User: What surface does this binder cover on its target, bacterial holo-[acyl-carrier-protein] synthase?

Target: MIVGIGIDIVEISRIEETIARFGDRFLRRVFTPAEIAYCQRAAHPAERFAARFAAKEAALKALGTGKRGGIRWHDVEIVPSPSGQPRIELHARAHERLRALGGRRAHVSLSHGRDLAVAQVVLEG

Starting binder: NEEAEEELQKKWKQFLRRALRQIREILSKSDGKKKIEHAEVLFEDGKPVKVDLNVKGLKPEYEEELKEILVKISKESFKRIKASYEEAKKKQ

Structure prediction before any mutation:
Amino acid sequence: MIVGIGIDIVEISRIEETIARFGDRFLRRVFTPAEIAYCQRAAHPAERFAARFAAKEAALKALGTGKRGGIRWHDVEIVPSPSGQPRIELHARAHERLRALGGRRAHVSLSHGRDLAVAQVVLEG
Amino acid sequence: NEEAEEELQKKWKQFLRRALRQIREILSKSDGKKKIEHAEVLFEDGKPVKVDLNVKGLKPEYEEELKEILVKISKESFKRIKASYEEAKKKQ
Repeated sequence: MIVGIGIDIVEISRIEETIARFGDRFLRRVFTPAEIAYCQRAAHPAERFAARFAAKEAALKALGTGKRGGIRWHDVEIVPSPSGQPRIELHARAHERLRALGGRRAHVSLSHGRDLAVAQVVLEG
Repeated sequence: NEEAEEELQKKWKQFLRRALRQIREILSKSDGKKKIEHAEVLFEDGKPVKVDLNVKGLKPEYEEELKEILVKISKESFKRIKASYEEAKKKQ
């Protein structure tokens, strides 16, 4: 059973500008150390950061409370898998919110091209 | 089970990739810089309950076209995830 769906689209150039302006402060506030390391290994890190930013936003929308439910950026983590397909992990209050919705698992898909990144999160009960 | 999830992820990613091409096409119909200020689609029970999109610099008719694409993406994803979940329950 699907208990929630969220989608987000973000401009890669917007993420590039934010990184240029705020640097590591922005990165550490939004992304986990593992996510930063993964994104920075790419030839164009902003594409990876933008996709993960969109995925975090999509997850917060799917959970229905966003940041107001005490859910931090790091409570939503995008993890690479051996297959290369990303997985989403919900920690702490994000996990609690998933369970409160009757959810059992979260799924993510993300993609990017040229100047856009898109992500969608589905919450399964 | 793992094989079904991988196939879902492949089709889902292909679906998003196609949607991105459509989104880029719509955004290219207007000159100038565009800024996506807000994009949100929520579904309950297979029906959209919240569709909200605001793209600064995009003509209203193209904004409506983009909303339709977001709803379509969400409907197809909902159908595929639901089908995959039901298939996984059969293979216990």

Expert: The 92-residue minibinder lays two helices and a strand mainly across the target's strands, from Ile2 to Glu11 and from Arg105 to Glu124. All structures and outcomes here are model predictions, plausible but untested by experiment. Each design is compared with the parent sequence, the best so far.

User: The binder's Leu27, in the first helix, rests on the target's Leu116. Evaluate tryptophan in place of Leu27: better, worse or equivalent?

Expert: A better binder, by prediction, so it joins the parent sequence. The larger ring keeps Leu116, reaches the target's Ile9 and Glu11, and hydrogen-bonds to Glu11, probably suiting a patch that is both greasy and polar.

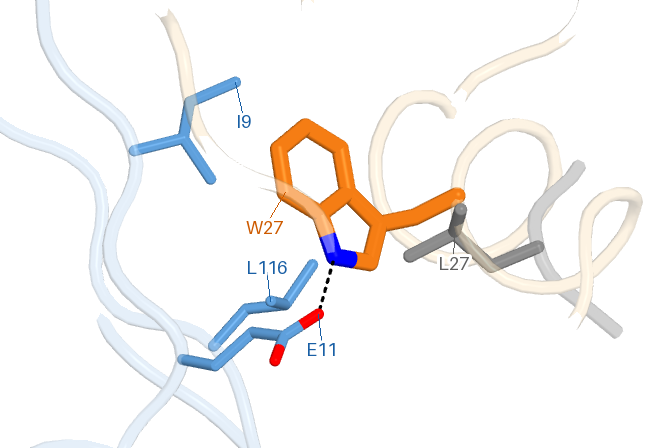
Tryptophan in place of Leu27 beside Ile9, Glu11 and Leu116, with the old side chain gray, the new orange and target residues blue. The close-ups each come from a single predicted structure, whose polar contacts are dashed; some don't hold up in repeat predictions, and the text doesn't count them.

User: Arg24 lies against the target's Leu116, and Ala39 against its Lys61. Do phenylalanine in place of Arg24 and glycine in place of Ala39 strengthen binding?

Expert: No, predicted binding gets much weaker, and the binder cannot be placed reliably. Either edit could be responsible.

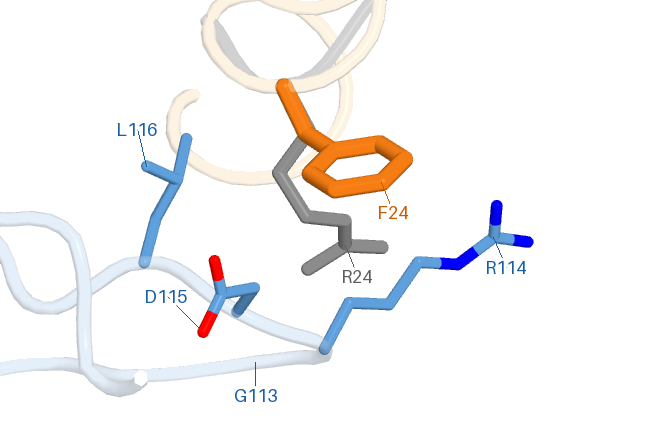
Phenylalanine in place of Arg24, near the target's Gly113 to Leu116.

User: Lys33, in a loop, forms a salt bridge with the target's Glu17, while Ser77, in the second helix, hydrogen-bonds to its Gln120. Is binding lost with proline in place of Lys33 and threonine in place of Ser77?

Expert: No, a large gain is predicted, and both carry forward. Proline gives up the bridge and only grazes the target's Glu11, but may stiffen the loop. Threonine keeps the hydrogen bond and adds packing against Gln120. Their contributions can't be separated.

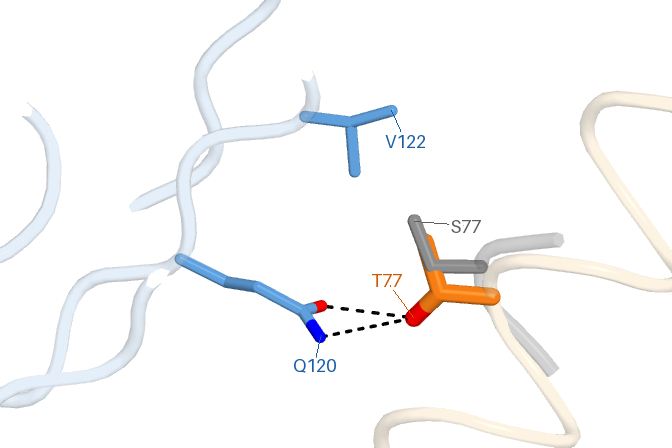
Threonine in place of Ser77, near the target's Gln120 and Val122.

User: Lys13 hydrogen-bonds to the backbone of the target's Leu110, and Arg24 touches its Leu116. Classify the effect on binding of isoleucine in place of Lys13 with valine in place of Arg24.

Expert: Sharply decreased in the model, with no dependable placement. Isoleucine's side chain cannot make that hydrogen bond, and both branched residues suit helices less well, so either might hurt.

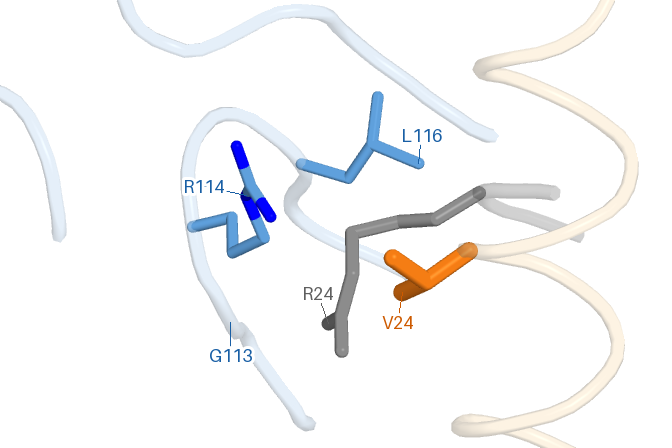
Valine in place of Arg24, near the target's Gly113, Arg114 and Leu116.

User: Lys10 brushes the target's Gln85. With glutamate in place of Lys10 and glutamine in place of Arg24, still on the target's Leu116, does the design retain less affinity?

Expert: Yes, far less is predicted, and its position is uncertain. Arg24 may matter, but the charge reversal at position 10 clouds that inference.

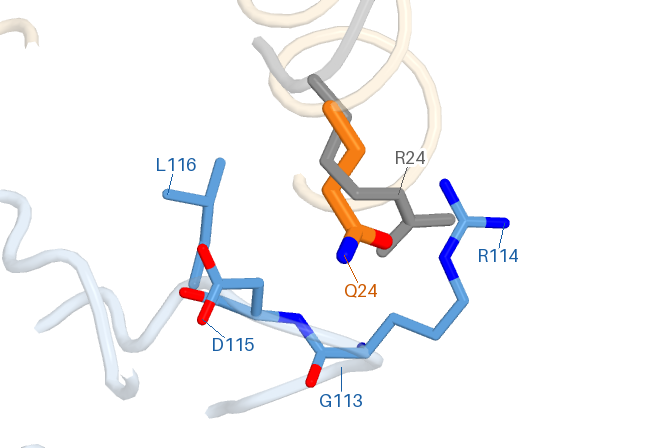
Glutamine in place of Arg24, near the target's Gly113 to Leu116.

User: On the binder's strands, Ile36 contacts the target's Asp8 and Ile9, and Pro48 its Ile5. Do valine in place of Ile36 and lysine in place of Pro48 damage the interface?

Expert: Yes, binding likely suffers badly, and no trustworthy arrangement emerges. Trimming one nonpolar contact or charging the other could explain it.

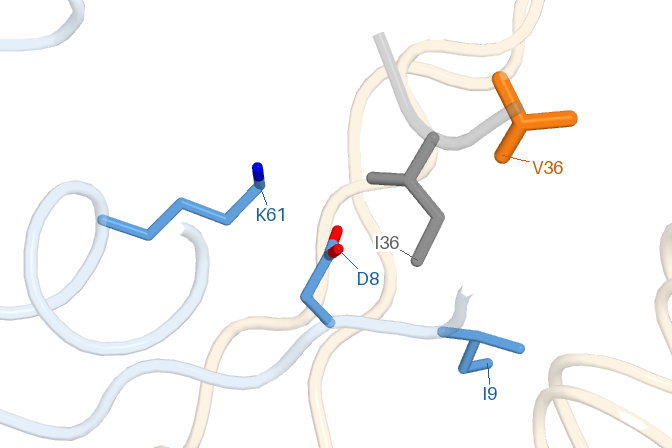
Valine in place of Ile36, overlaid on the parent sequence's pose, near the target's Asp8, Ile9 and Lys61.

User: Leu16 sits on the target's Ser109 and Leu110. How does valine in place of Leu16 compare?

Expert: It is a much worse binder, as modelled. Valine touches the target's Ser111 instead, and the binder's Trp12 loses the target's His107 and Val108. The shorter side chain may reseat the helix.

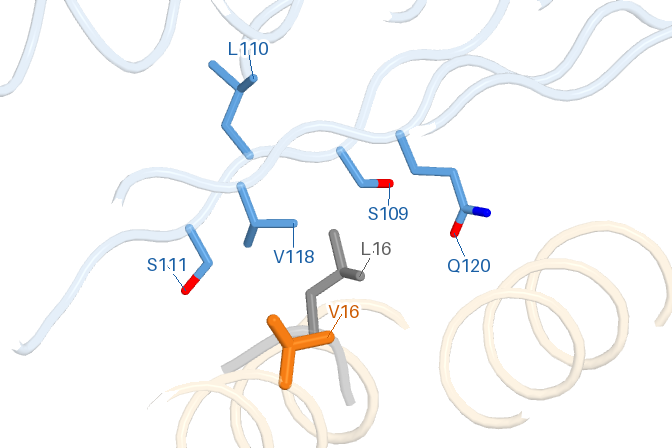
Valine in place of Leu16, near the target's Ser109, Leu110 and Ser111.

User: Ile73, in the second helix, hardly reaches the target's Gln120. Does leucine in place of Ile73 strengthen binding?

Expert: Yes, it strengthens predicted binding and is kept. Leucine settles against Gln120, and the binder's Leu16 gains the target's Ser111. Branching farther from the backbone probably improves the fit.

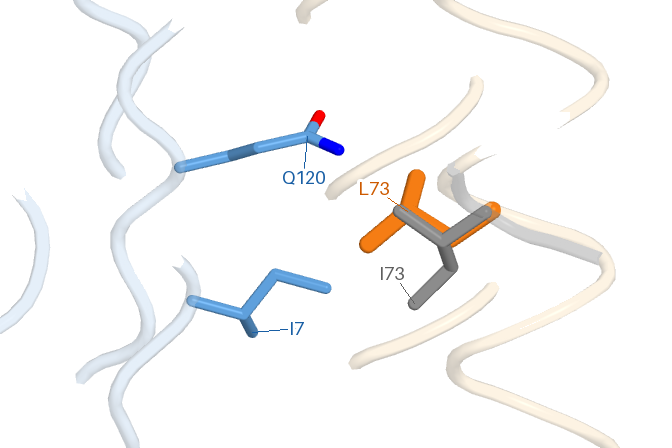
Leucine in place of Ile73, near the target's Ile7 and Gln120.

User: Trp27 covers the target's Ile9, Glu11 and Leu116, hydrogen-bonding to Glu11. Is binding lost with arginine in place of Trp27?

Expert: Yes, computed binding declines steeply. Arginine forms salt bridges with the target's Glu11 and Asp115 but loses Ile9, and the binder's Lys34 loses its backbone hydrogen bond to Glu11. Charge pairing apparently cannot replace the ring's broad surface.

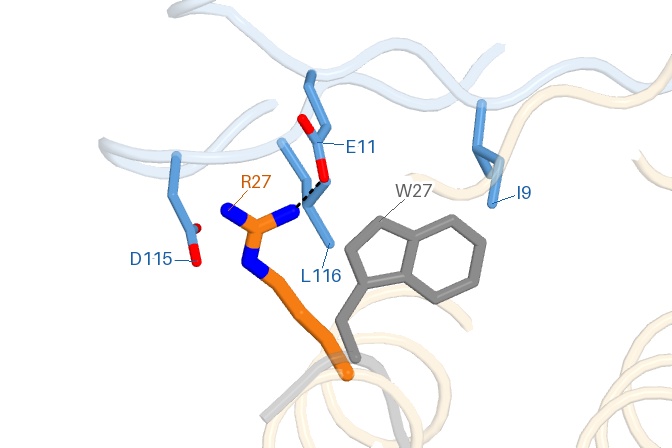
Arginine in place of Trp27, near the target's Ile9, Glu11, Asp115 and Leu116.

User: Val41, on the first strand, meets the target's Ile5. Does alanine in place of Val41 leave binding increased, decreased or unchanged?

Expert: Greatly decreased, by prediction. Alanine still touches Ile5 and adds a backbone hydrogen bond to it, but the binder's Ala39 and Leu66 lose the target's Lys61 and Ile9, respectively. Valine's shape may hold the strand in position.

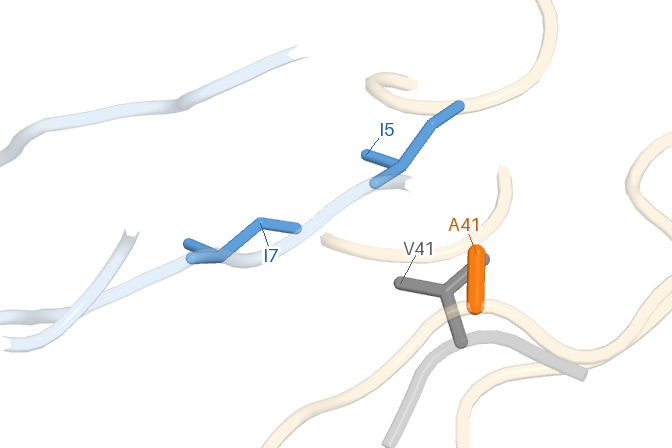
Alanine in place of Val41, near the target's Ile5 and Ile7.

User: Trp12 spans the target's His107, Val108, Ser109, Gln120 and Val122, hydrogen-bonding to Gln120; Gly32 skims its Glu11. Is less affinity retained with glutamine in place of Trp12 and arginine in place of Gly32?

Expert: Yes, much less is expected. Glutamine makes only glancing contacts, and arginine still just skims Glu11. Losing the ring is the likelier cause, though the loop edit may contribute.

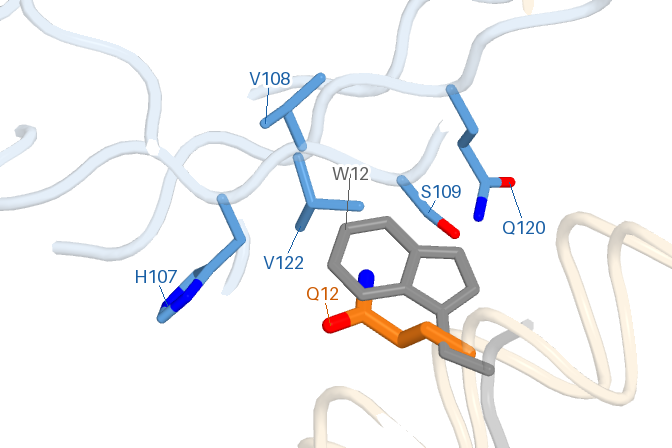
Glutamine in place of Trp12, near the target's His107 to Ser109, Gln120 and Val122.

User: Glu40 has no lasting target contact. Would isoleucine in place of Glu40 damage the interface?

Expert: Yes, binding likely suffers greatly. Isoleucine makes no lasting contact either, yet the binder's Ala39 and Leu66 again lose their target partners, suggesting an indirect effect on the strand.

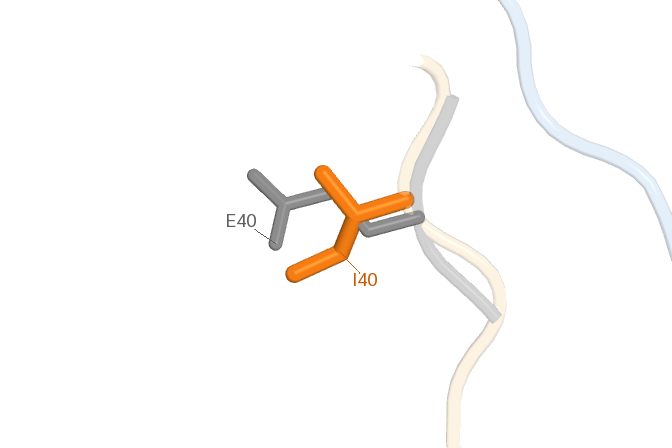
Isoleucine in place of Glu40, with no target residue close enough to draw.

User: Lys34 hydrogen-bonds through its backbone to the target's Glu11. Evaluate leucine in place of Lys34.

Expert: A far worse binder is predicted. The hydrogen bond survives, so the contacts don't explain the drop.

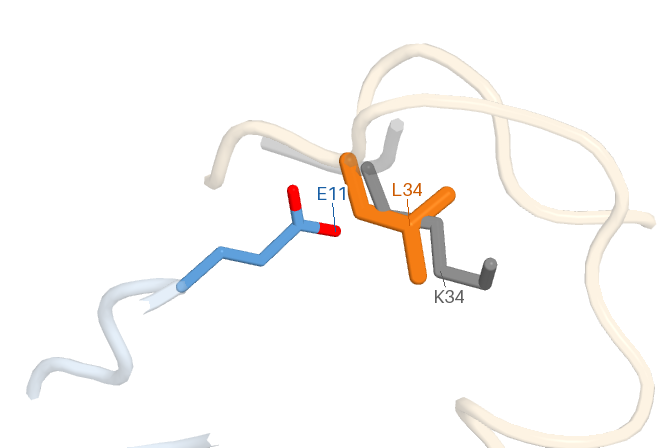
Leucine in place of Lys34, near the target's Glu11.

User: His38, on the first strand, has no steady target partner. Does tyrosine in place of His38 strengthen binding?

Expert: No, modelled binding gets weaker. Tyrosine finds no partner either, leaving the cause unclear.

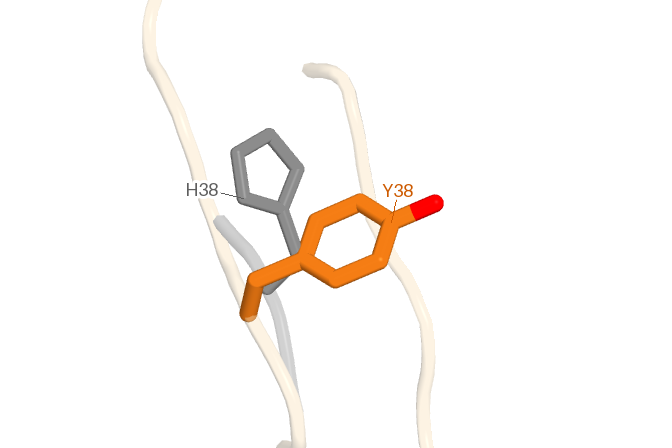
Tyrosine in place of His38, with no target residue close enough to draw.

User: Leu16 now touches the target's Ser109, Leu110, Ser111 and Val118. With Leu73 present, is binding lost with valine in place of Leu16?

Expert: Yes, predicted binding again falls sharply, this time without a reliable placement. Leucine's reach or helix preference seems important in both backgrounds.

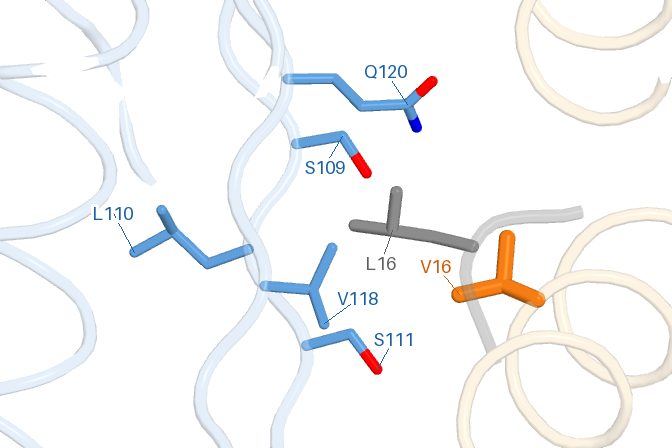
Valine in place of Leu16, near the target's Ser109 to Ser111 and Val118.

User: Returning to Val41, against the target's Ile5, how would you classify leucine in place of Val41?

Expert: Predicted binding is decreased. Leucine keeps Ile5, but the binder's Ala39 and Phe43 lose the target's Lys61 and Ile2, respectively. With both smaller and larger residues faring worse, valine's size and preference for strands probably count.

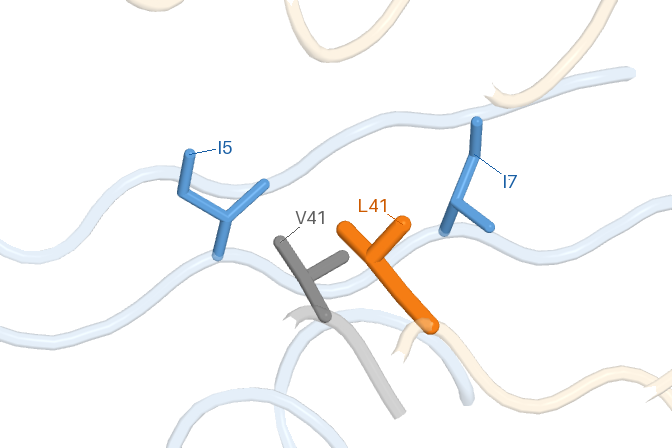
Leucine in place of Val41, near the target's Ile5 and Ile7.

User: Arg24 now lies against the target's Leu116 and Arg114, despite the like charges, and His38 remains without a partner. Do glutamate in place of Arg24 and tyrosine in place of His38 leave less affinity?

Expert: Yes, far less in the model. Glutamate keeps Leu116 and hydrogen-bonds to Arg114's backbone, without a salt bridge; tyrosine still has no steady contact. Tyrosine alone costs less, so glutamate probably adds harm, perhaps by giving up arginine's long packing surface.

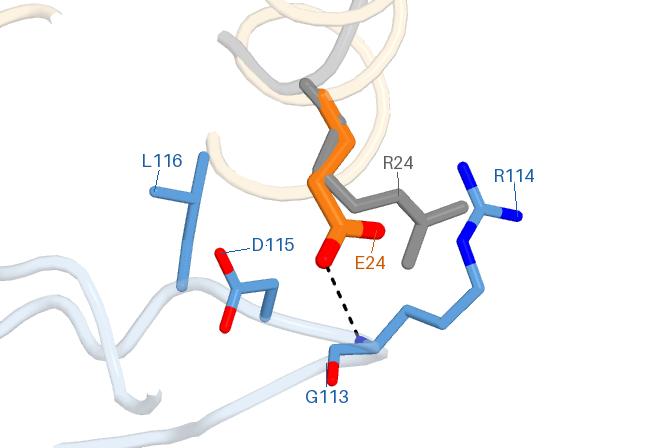
Glutamate in place of Arg24, near the target's Gly113 to Leu116.

User: Which design is best overall, and what does this target want?

Expert: The one carrying Trp27, Pro33, Leu73 and Thr77, predicted to bind far better than the start, with a confidently modelled interface.

Final binder: NEEAEEELQKKWKQFLRRALRQIREIWSKSDGPKKIEHAEVLFEDGKPVKVDLNVKGLKPEYEEELKEILVKLSKETFKRIKASYEEAKKKQ

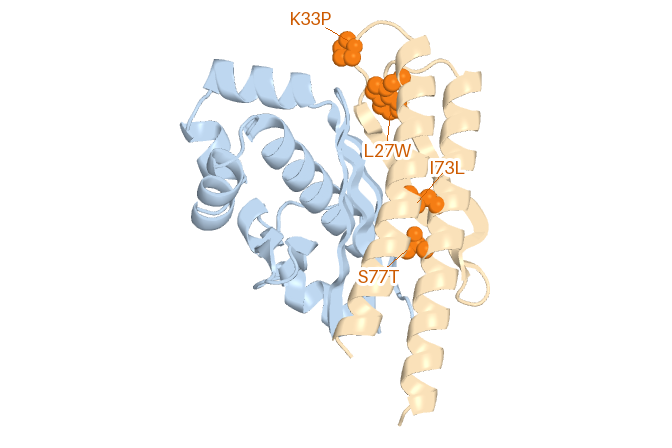
The final complex, target pale blue and binder pale orange, with side chains that differ from the start as orange spheres.

The predictions favor broad, mostly nonpolar cover of the target's strands. On the binder's first helix, that means Trp27 over the target's Ile9, Glu11 and Leu116, Leu16 over its Ser109 to Ser111, and probably Trp12 between its His107 and Val122. The target's Gln120 suits the binder's Leu73 for packing and Thr77 for packing and a hydrogen bond, though threonine is tested only alongside Pro33. The target's Ile5 suits the binder's compact Val41.

The predictions also favor keeping the binder's Arg24, although every replacement comes with a second edit. They disfavor shrinking the main nonpolar side chains, trading the ring at position 27 for salt bridges, and putting greasier residues in place of the binder's Lys34, His38 or Glu40, even though those side chains make no steady contact with the target.